A helix-borne tryptophan stands out in the chosen site on the target, 3-hydroxydecanoyl-[acyl-carrier-protein] dehydratase. A 66-residue minibinder was varied against this site, and each mutant was compared with the best design so far, termed the reference. All structures and outcomes came from computation rather than measurement.

Target sequence: MVDKRESYTKEDLLASGRGELFGAKGPQLPAPNMLMMDRVVKMTETGGNFDKGYVEAELDINPDLWFFGCHFIGDPVMPGCLGLDAMWQLVGFYLGWLGGEGKGRALGVGEVKFTGQVLPTAKKVTYRIHFKRIVNRRLIMGLADGEVLVDGRLIYTASDLKVGLFQDTSAF

Starting binder sequence: GREFDPEMTAEVEEDENGDLTVTLRELTNVTEEDLLDDPRGLVYADLFHQIFHEAAGKVDEIFANR

Predicted complex (target, then binder):
Amino acid sequence: MVDKRESYTKEDLLASGRGELFGAKGPQLPAPNMLMMDRVVKMTETGGNFDKGYVEAELDINPDLWFFGCHFIGDPVMPGCLGLDAMWQLVGFYLGWLGGEGKGRALGVGEVKFTGQVLPTAKKVTYRIHFKRIVNRRLIMGLADGEVLVDGRLIYTASDLKVGLFQDTSAF
Amino acid sequence: GREFDPEMTAEVEEDENGDLTVTLRELTNVTEEDLLDDPRGLVYADLFHQIFHEAAGKVDEIFANR
């Protein structure tokens, strides 16, 4: 049912946003504007810092990206929260890739360290997600550490990113 | 049954190098079982989003004023 490929194009990620990649019951990425990556370049069930799963994804940077036009006028910078959201997007995407069903919600993070910014002059952001644990009980929940790099330089680290897939969000 | 009324804060700290750290501090005991329960997990997720989005905004402001 799930097409477990090791990489995904922008077109594939937009299909996830429409509910067309992992089936009608799978999680969806936000799209189009809130989708924070252009491609997934690596997805594996092993590897990463804990040898329990790894995702690597990329966002191409150019001055025309929507957030540079409004955040902030005359002082463009990628909002830190979008880089964080990208990491939760990828944890949720991975859960769907494993066959998980439900709607993704970020459930937390331990510590996030910010050591740099993404400016319009950058070329590429890279996200690295190192999975630590998958809980598959009444709900599916993923736990991972994350890294954000701009042009090869580490700018964010996050510990214990949590995302859960929820079955019934309509009543909430 | 036990009421589920989670409380948390997010703390922003700056070190000597100007690097910023955001740490989530749970003020109430929240268990994995709470998070795996549909209604409780969704309540927690909504609160977490609100709290952490506010903290990330502070980080952006600090960098912008440098």

## Mutant 1

Swapping binder leucine 20 to isoleucine and leucine 24 to proline appeared highly detrimental to predicted binding. Both leucines, in the binder's second strand, had made backbone hydrogen bonds, to target Phe114 and Gly110 respectively. The mutant could not be placed reliably.

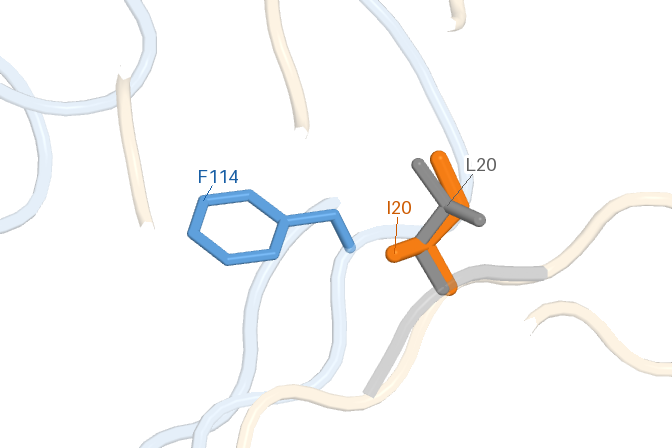
Leucine 20 to isoleucine beside target Phe114, with the old side chain gray, the new one orange and the target blue. Throughout, dashed lines are the polar contacts of just the one model drawn; the text goes by what most predictions agree on, which may be fewer bonds.

## Mutant 2

With valine 22 to serine, predicted binding deteriorated sharply. This strand valine had paired with the backbone of target Val112 and rested against Phe114. No dependable complex emerged, suggesting that a small polar side chain could not replace its nonpolar packing.

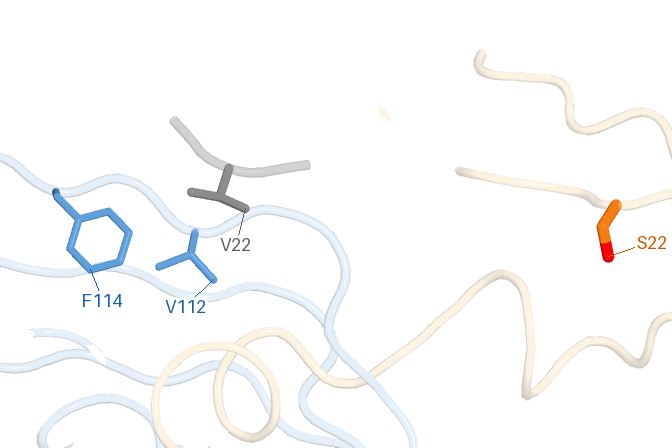
Valine 22 to serine, overlaid on the reference pose, with target Val112 and Phe114.

## Mutant 3

Against the reference, leucine 24 to proline alone likely lost heavily on modelled binding. Placement was again uncertain. Proline lacks an amide hydrogen and distorts strands, so it probably disrupted pairing with target Gly110.

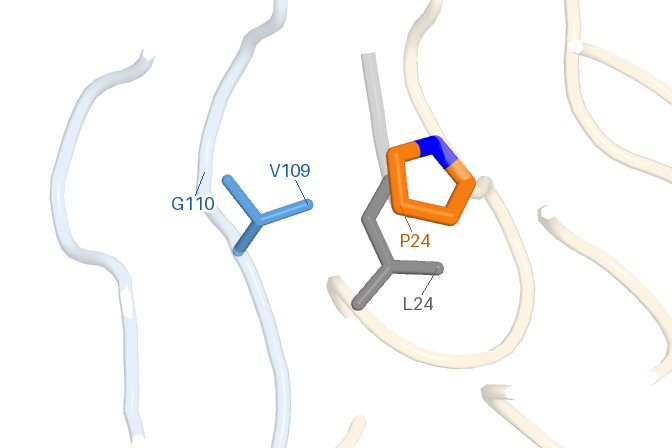
Leucine 24 to proline beside target Val109 and Gly110.

## Mutant 4

The glutamate 32 to tryptophan mutant was expected to bind less avidly than the reference. In the binder's first helix, the new ring lay against target Met141, Leu143 and Lys162, but the salt bridge to Arg133 vanished, as did one between binder Glu33 and target Arg137. Extra packing apparently could not repay the lost charge pairs.

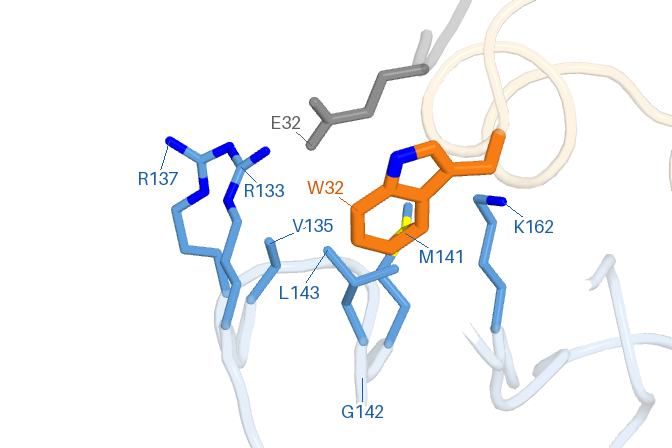
Glutamate 32 to tryptophan among target Arg133, Arg137, Met141, Leu143 and Lys162.

## Mutant 5

Prediction placed aspartate 19 to asparagine with valine 22 to asparagine far below the reference. Binder Asp19 had touched target Lys113 and Thr115, and no credible arrangement remained. Polarity at position 22 was again a plausible cause, though the swaps were not separated.

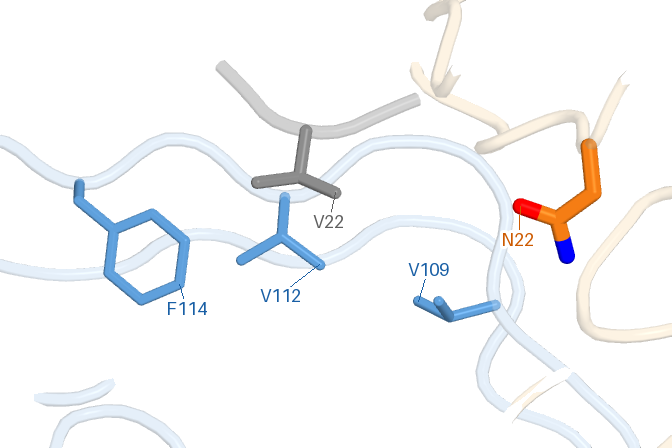
Valine 22 to asparagine, overlaid on the reference pose, with target Val109, Val112 and Phe114.

## Mutant 6

Threonine 21 to asparagine with phenylalanine 48 to histidine appeared severely harmful to predicted binding. Binder Thr21 had contacted target Glu111, while Phe48, in the binder's second helix, had nestled against target Trp88 and Ala106 through Val109. Polar histidine may have suited that hydrophobic patch poorly, but the model was too uncertain to tell.

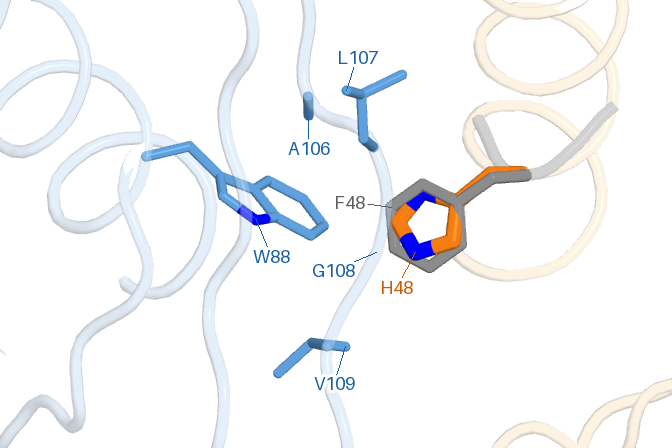
Phenylalanine 48 to histidine beside target Trp88 and Ala106 through Val109.

## Mutant 7

With aspartate 37 to glutamate, predicted binding stayed about the same. This loop residue, previously only grazing the target, formed a salt bridge with its Arg137. Lost packing on target Leu139 and Met141 elsewhere may have offset the gain, and the swap was not kept.

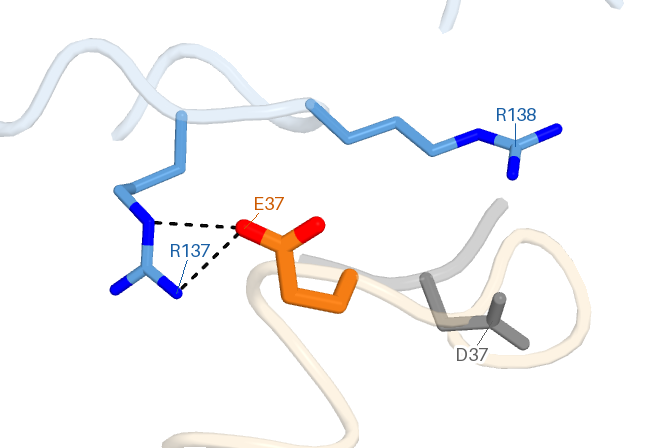
Aspartate 37 to glutamate near target Arg137 and Arg138.

## Mutant 8

Against the reference, leucine 20 to phenylalanine with leucine 24 to glutamate likely lost badly on computed binding. The strand that had paired with target Phe114 and Gly110 could no longer be positioned with confidence. Added bulk, added charge or both could have been responsible.

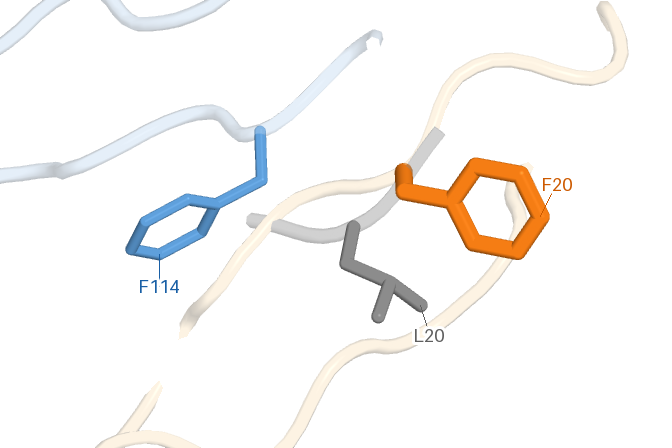
Leucine 20 to phenylalanine beside target Phe114.

## Mutant 9

The mutant combining glutamate 32 to serine and leucine 35 to glutamine was expected to bind far less avidly. It found no convincing orientation. Serine could not reproduce the salt bridge to target Arg133, and glutamine added polarity where leucine had brushed target Leu107, Leu139 and Phe166; either may have mattered.

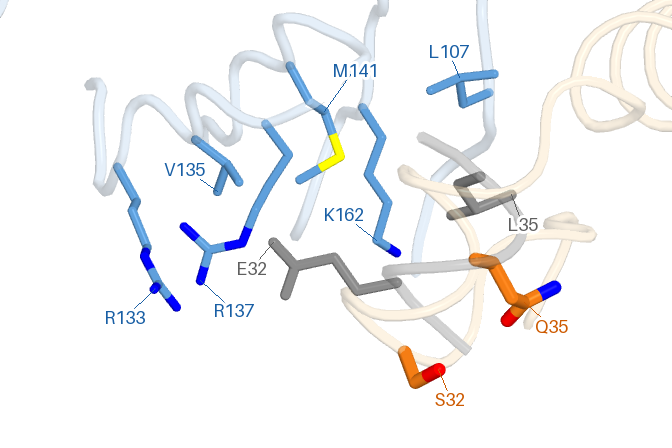
Glutamate 32 to serine and leucine 35 to glutamine near target Leu107, Arg133, Met141 and Lys162.

## Mutant 10

Modelling ranked leucine 36 to glutamate with aspartate 38 to proline above the reference. Binder position 36 traded nonpolar contacts with target Val135 and Leu139 for a salt bridge to Arg137, a hydrogen bond to the Arg138 backbone and contact with Met141. Pro38, in the binder's second helix, gave up a hydrogen bond to target Asp168. An acid plausibly suited this arginine-bearing loop, although neither swap was tested alone. Both were carried forward.

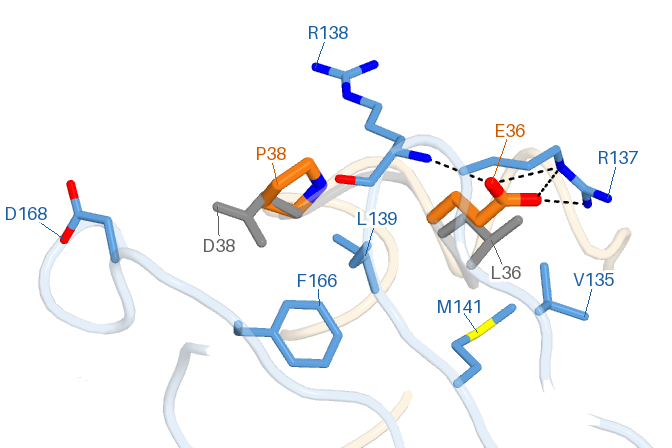
Leucine 36 to glutamate and aspartate 38 to proline near target Arg137, Arg138, Phe166 and Asp168.

## Mutant 11

Leucine 24 to glutamate with phenylalanine 52 to isoleucine appeared very damaging to predicted binding. The ring of binder Phe52 had reached from the second helix to target Leu84, Trp88, Val109 and Val112. No trustworthy complex resulted, perhaps reflecting reduced packing there, a charged strand, or both.

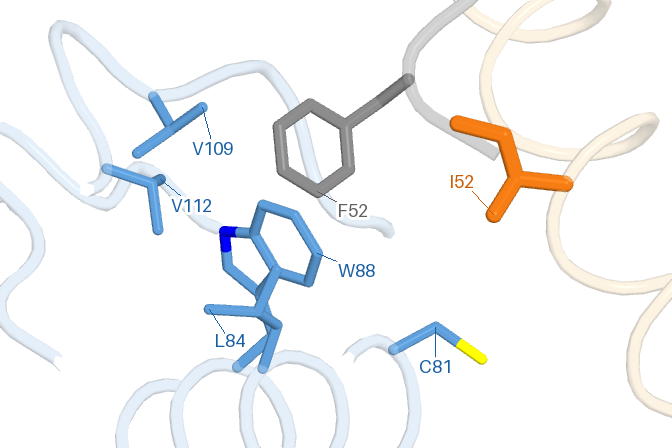
Phenylalanine 52 to isoleucine, overlaid on the reference pose, with target Leu84, Trp88, Val109 and Val112.

## Mutant 12

With glutamate 33 to aspartate, predicted binding persisted essentially unchanged. Binder Glu33 had no stable partner in this reference, whereas aspartate formed a salt bridge with target Arg137. That arginine already paired with binder Glu36, so another acid may have been redundant. The swap was dropped.

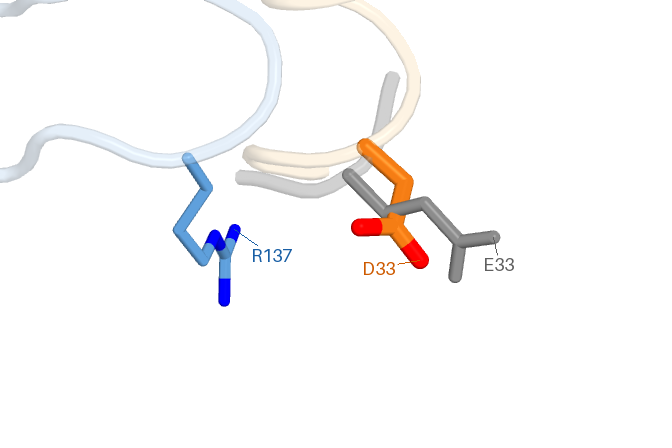
Glutamate 33 to aspartate beside target Arg137.

## Mutant 13

Against the reference, leucine 35 to lysine with phenylalanine 63 to leucine likely lost on modelled binding. The lysine brought a like charge near target Lys162, while binder Leu63 kept contact with target Gln117 but not Phe114. Binder Glu32 also exchanged its arginine partners for target Lys162, and strand pairing at target Gly110 disappeared. Repulsion and reduced packing were both plausible causes.

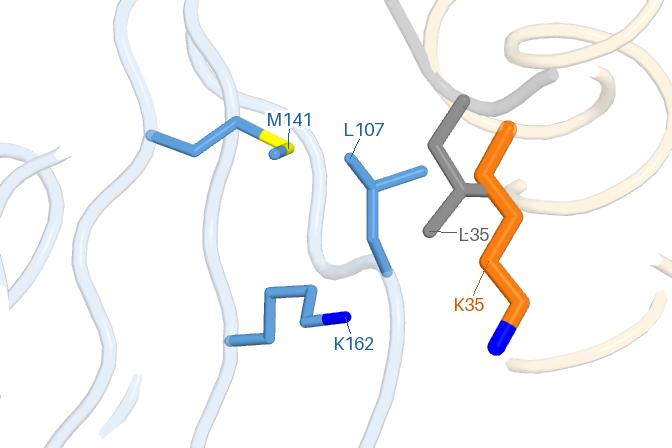
Leucine 35 to lysine near target Leu107, Met141 and Lys162.

## Mutant 14

The alanine 64 to arginine mutant was expected to bind more avidly than the reference. Near the end of the second helix, alanine had scarcely reached target Phe72 and Asp75. Arginine lay against the ring and formed a salt bridge with the acid, suggesting that both length and charge helped. The swap was retained.

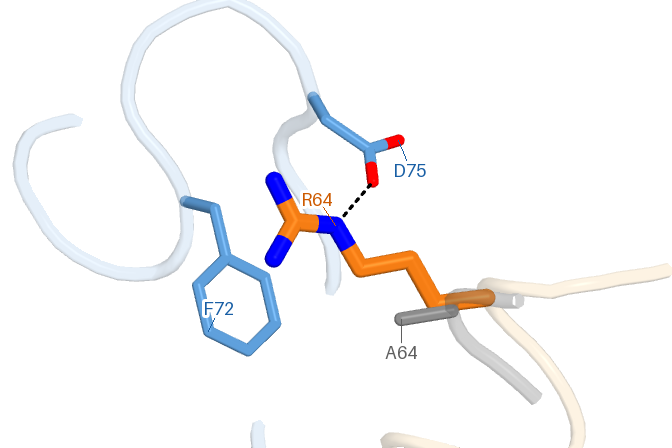
Alanine 64 to arginine beside target Phe72 and Asp75.

## Mutant 15

Computation placed glutamate 26 to leucine with phenylalanine 48 to methionine above the reference. Flexible, nonpolar methionine preserved contacts with target Trp88 and Ala106 through Gly108, though not Val109. Binder position 26, previously unengaged, just skimmed target Gly110. The strand also shifted register, with binder Val22 replacing Leu20 as the backbone partner of target Phe114. Neither swap could be credited alone, and both were kept.

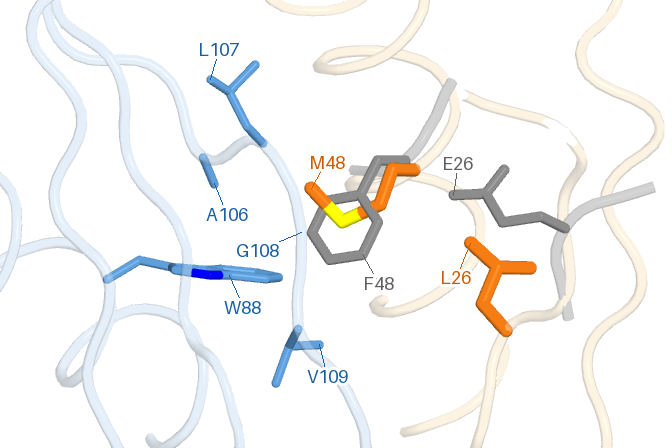
Phenylalanine 48 to methionine and glutamate 26 to leucine, with target Trp88 and Ala106 through Val109.

## Mutant 16

Leucine 42 to phenylalanine with arginine 64 to tyrosine appeared strongly detrimental to predicted binding. Binder Leu42 had fitted against target Phe166, Thr169 and Phe172, where a larger ring might have been crowded, and tyrosine could not keep the salt bridge to target Asp75. No reliable structure was available to distinguish these explanations.

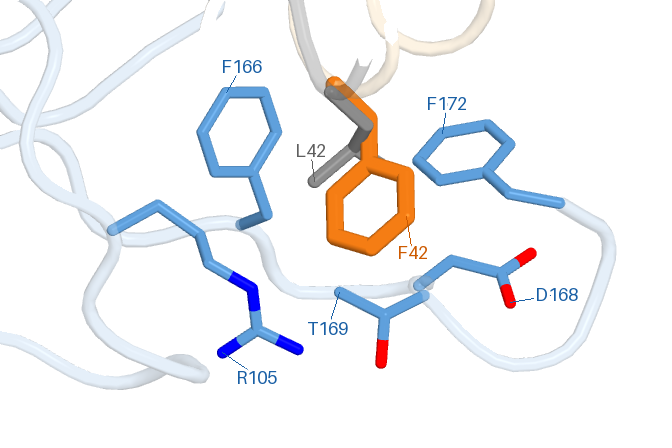
Leucine 42 to phenylalanine near target Phe166, Thr169 and Phe172.

## Mutant 17

With tyrosine 44 to histidine and aspartate 46 to glutamine, predicted binding deteriorated greatly. Histidine hydrogen-bonded to the backbone of target Leu107, which tyrosine had only grazed, while position 46 loosened its contact with target Phe172. Along the same helix, binder His49 and His53 lost their hydrogen bonds to target Asp85, possibly outweighing the new contacts.

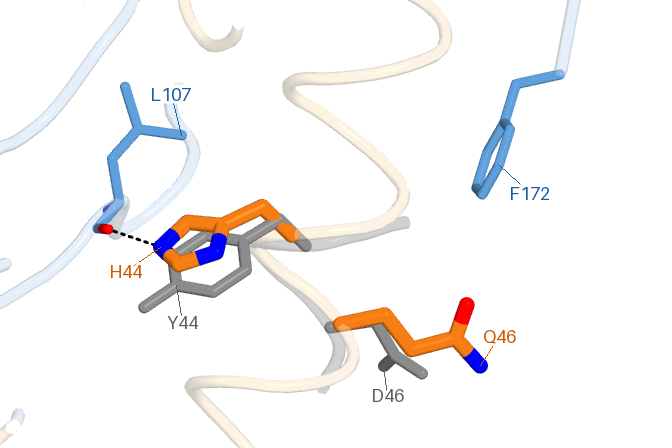
Aspartate 46 to glutamine and tyrosine 44 to histidine near target Leu107 and Phe172.

## Final design and target preferences

Mutant 15 was the best overall and was predicted to bind far better than the start. It carried glutamate 26 to leucine, leucine 36 to glutamate, aspartate 38 to proline, phenylalanine 48 to methionine and alanine 64 to arginine.

Final binder sequence: GREFDPEMTAEVEEDENGDLTVTLRLLTNVTEEDLEDPPRGLVYADLMHQIFHEAAGKVDEIFRNR

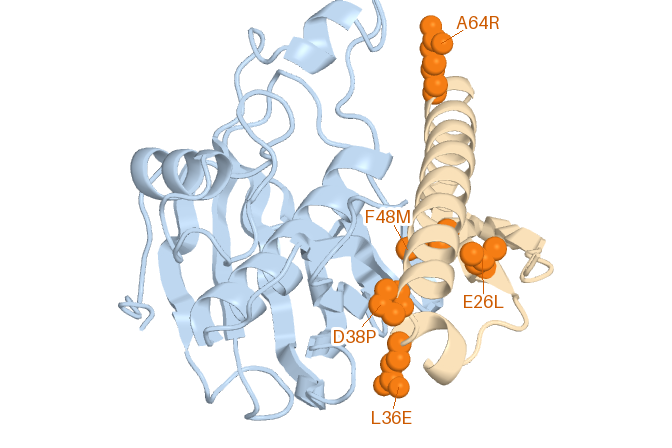
The final complex, with the target pale blue, the binder pale orange and side chains differing from the start as orange spheres.

The predictions favored a binder strand with nonpolar Val22 and Leu24, finally paired with target Phe114 and Val112. They also favored a hydrophobic face on the second helix: Leu42 against target Phe166 and Phe172, Met48 against target Trp88, Phe52 against target Leu84, Val109 and Val112, and Phe63 against target Phe114.

Around this core, the preferred design offered acids at 32 and 36 to target Arg133 and Arg137, histidines at 49 and 53 to target Asp85, aspartate at 60 to target His71 and Gly80, and arginine at 64 to target Phe72 and Asp75. Further salt bridges to target Arg137 brought no evident gain.

Single swaps argued against serine at binder position 22, proline at 24 and tryptophan at 32. Paired swaps cautioned, less conclusively, against glutamate at 24, polar or positive residues at 35, histidine at 48 and smaller side chains at 52 and 63.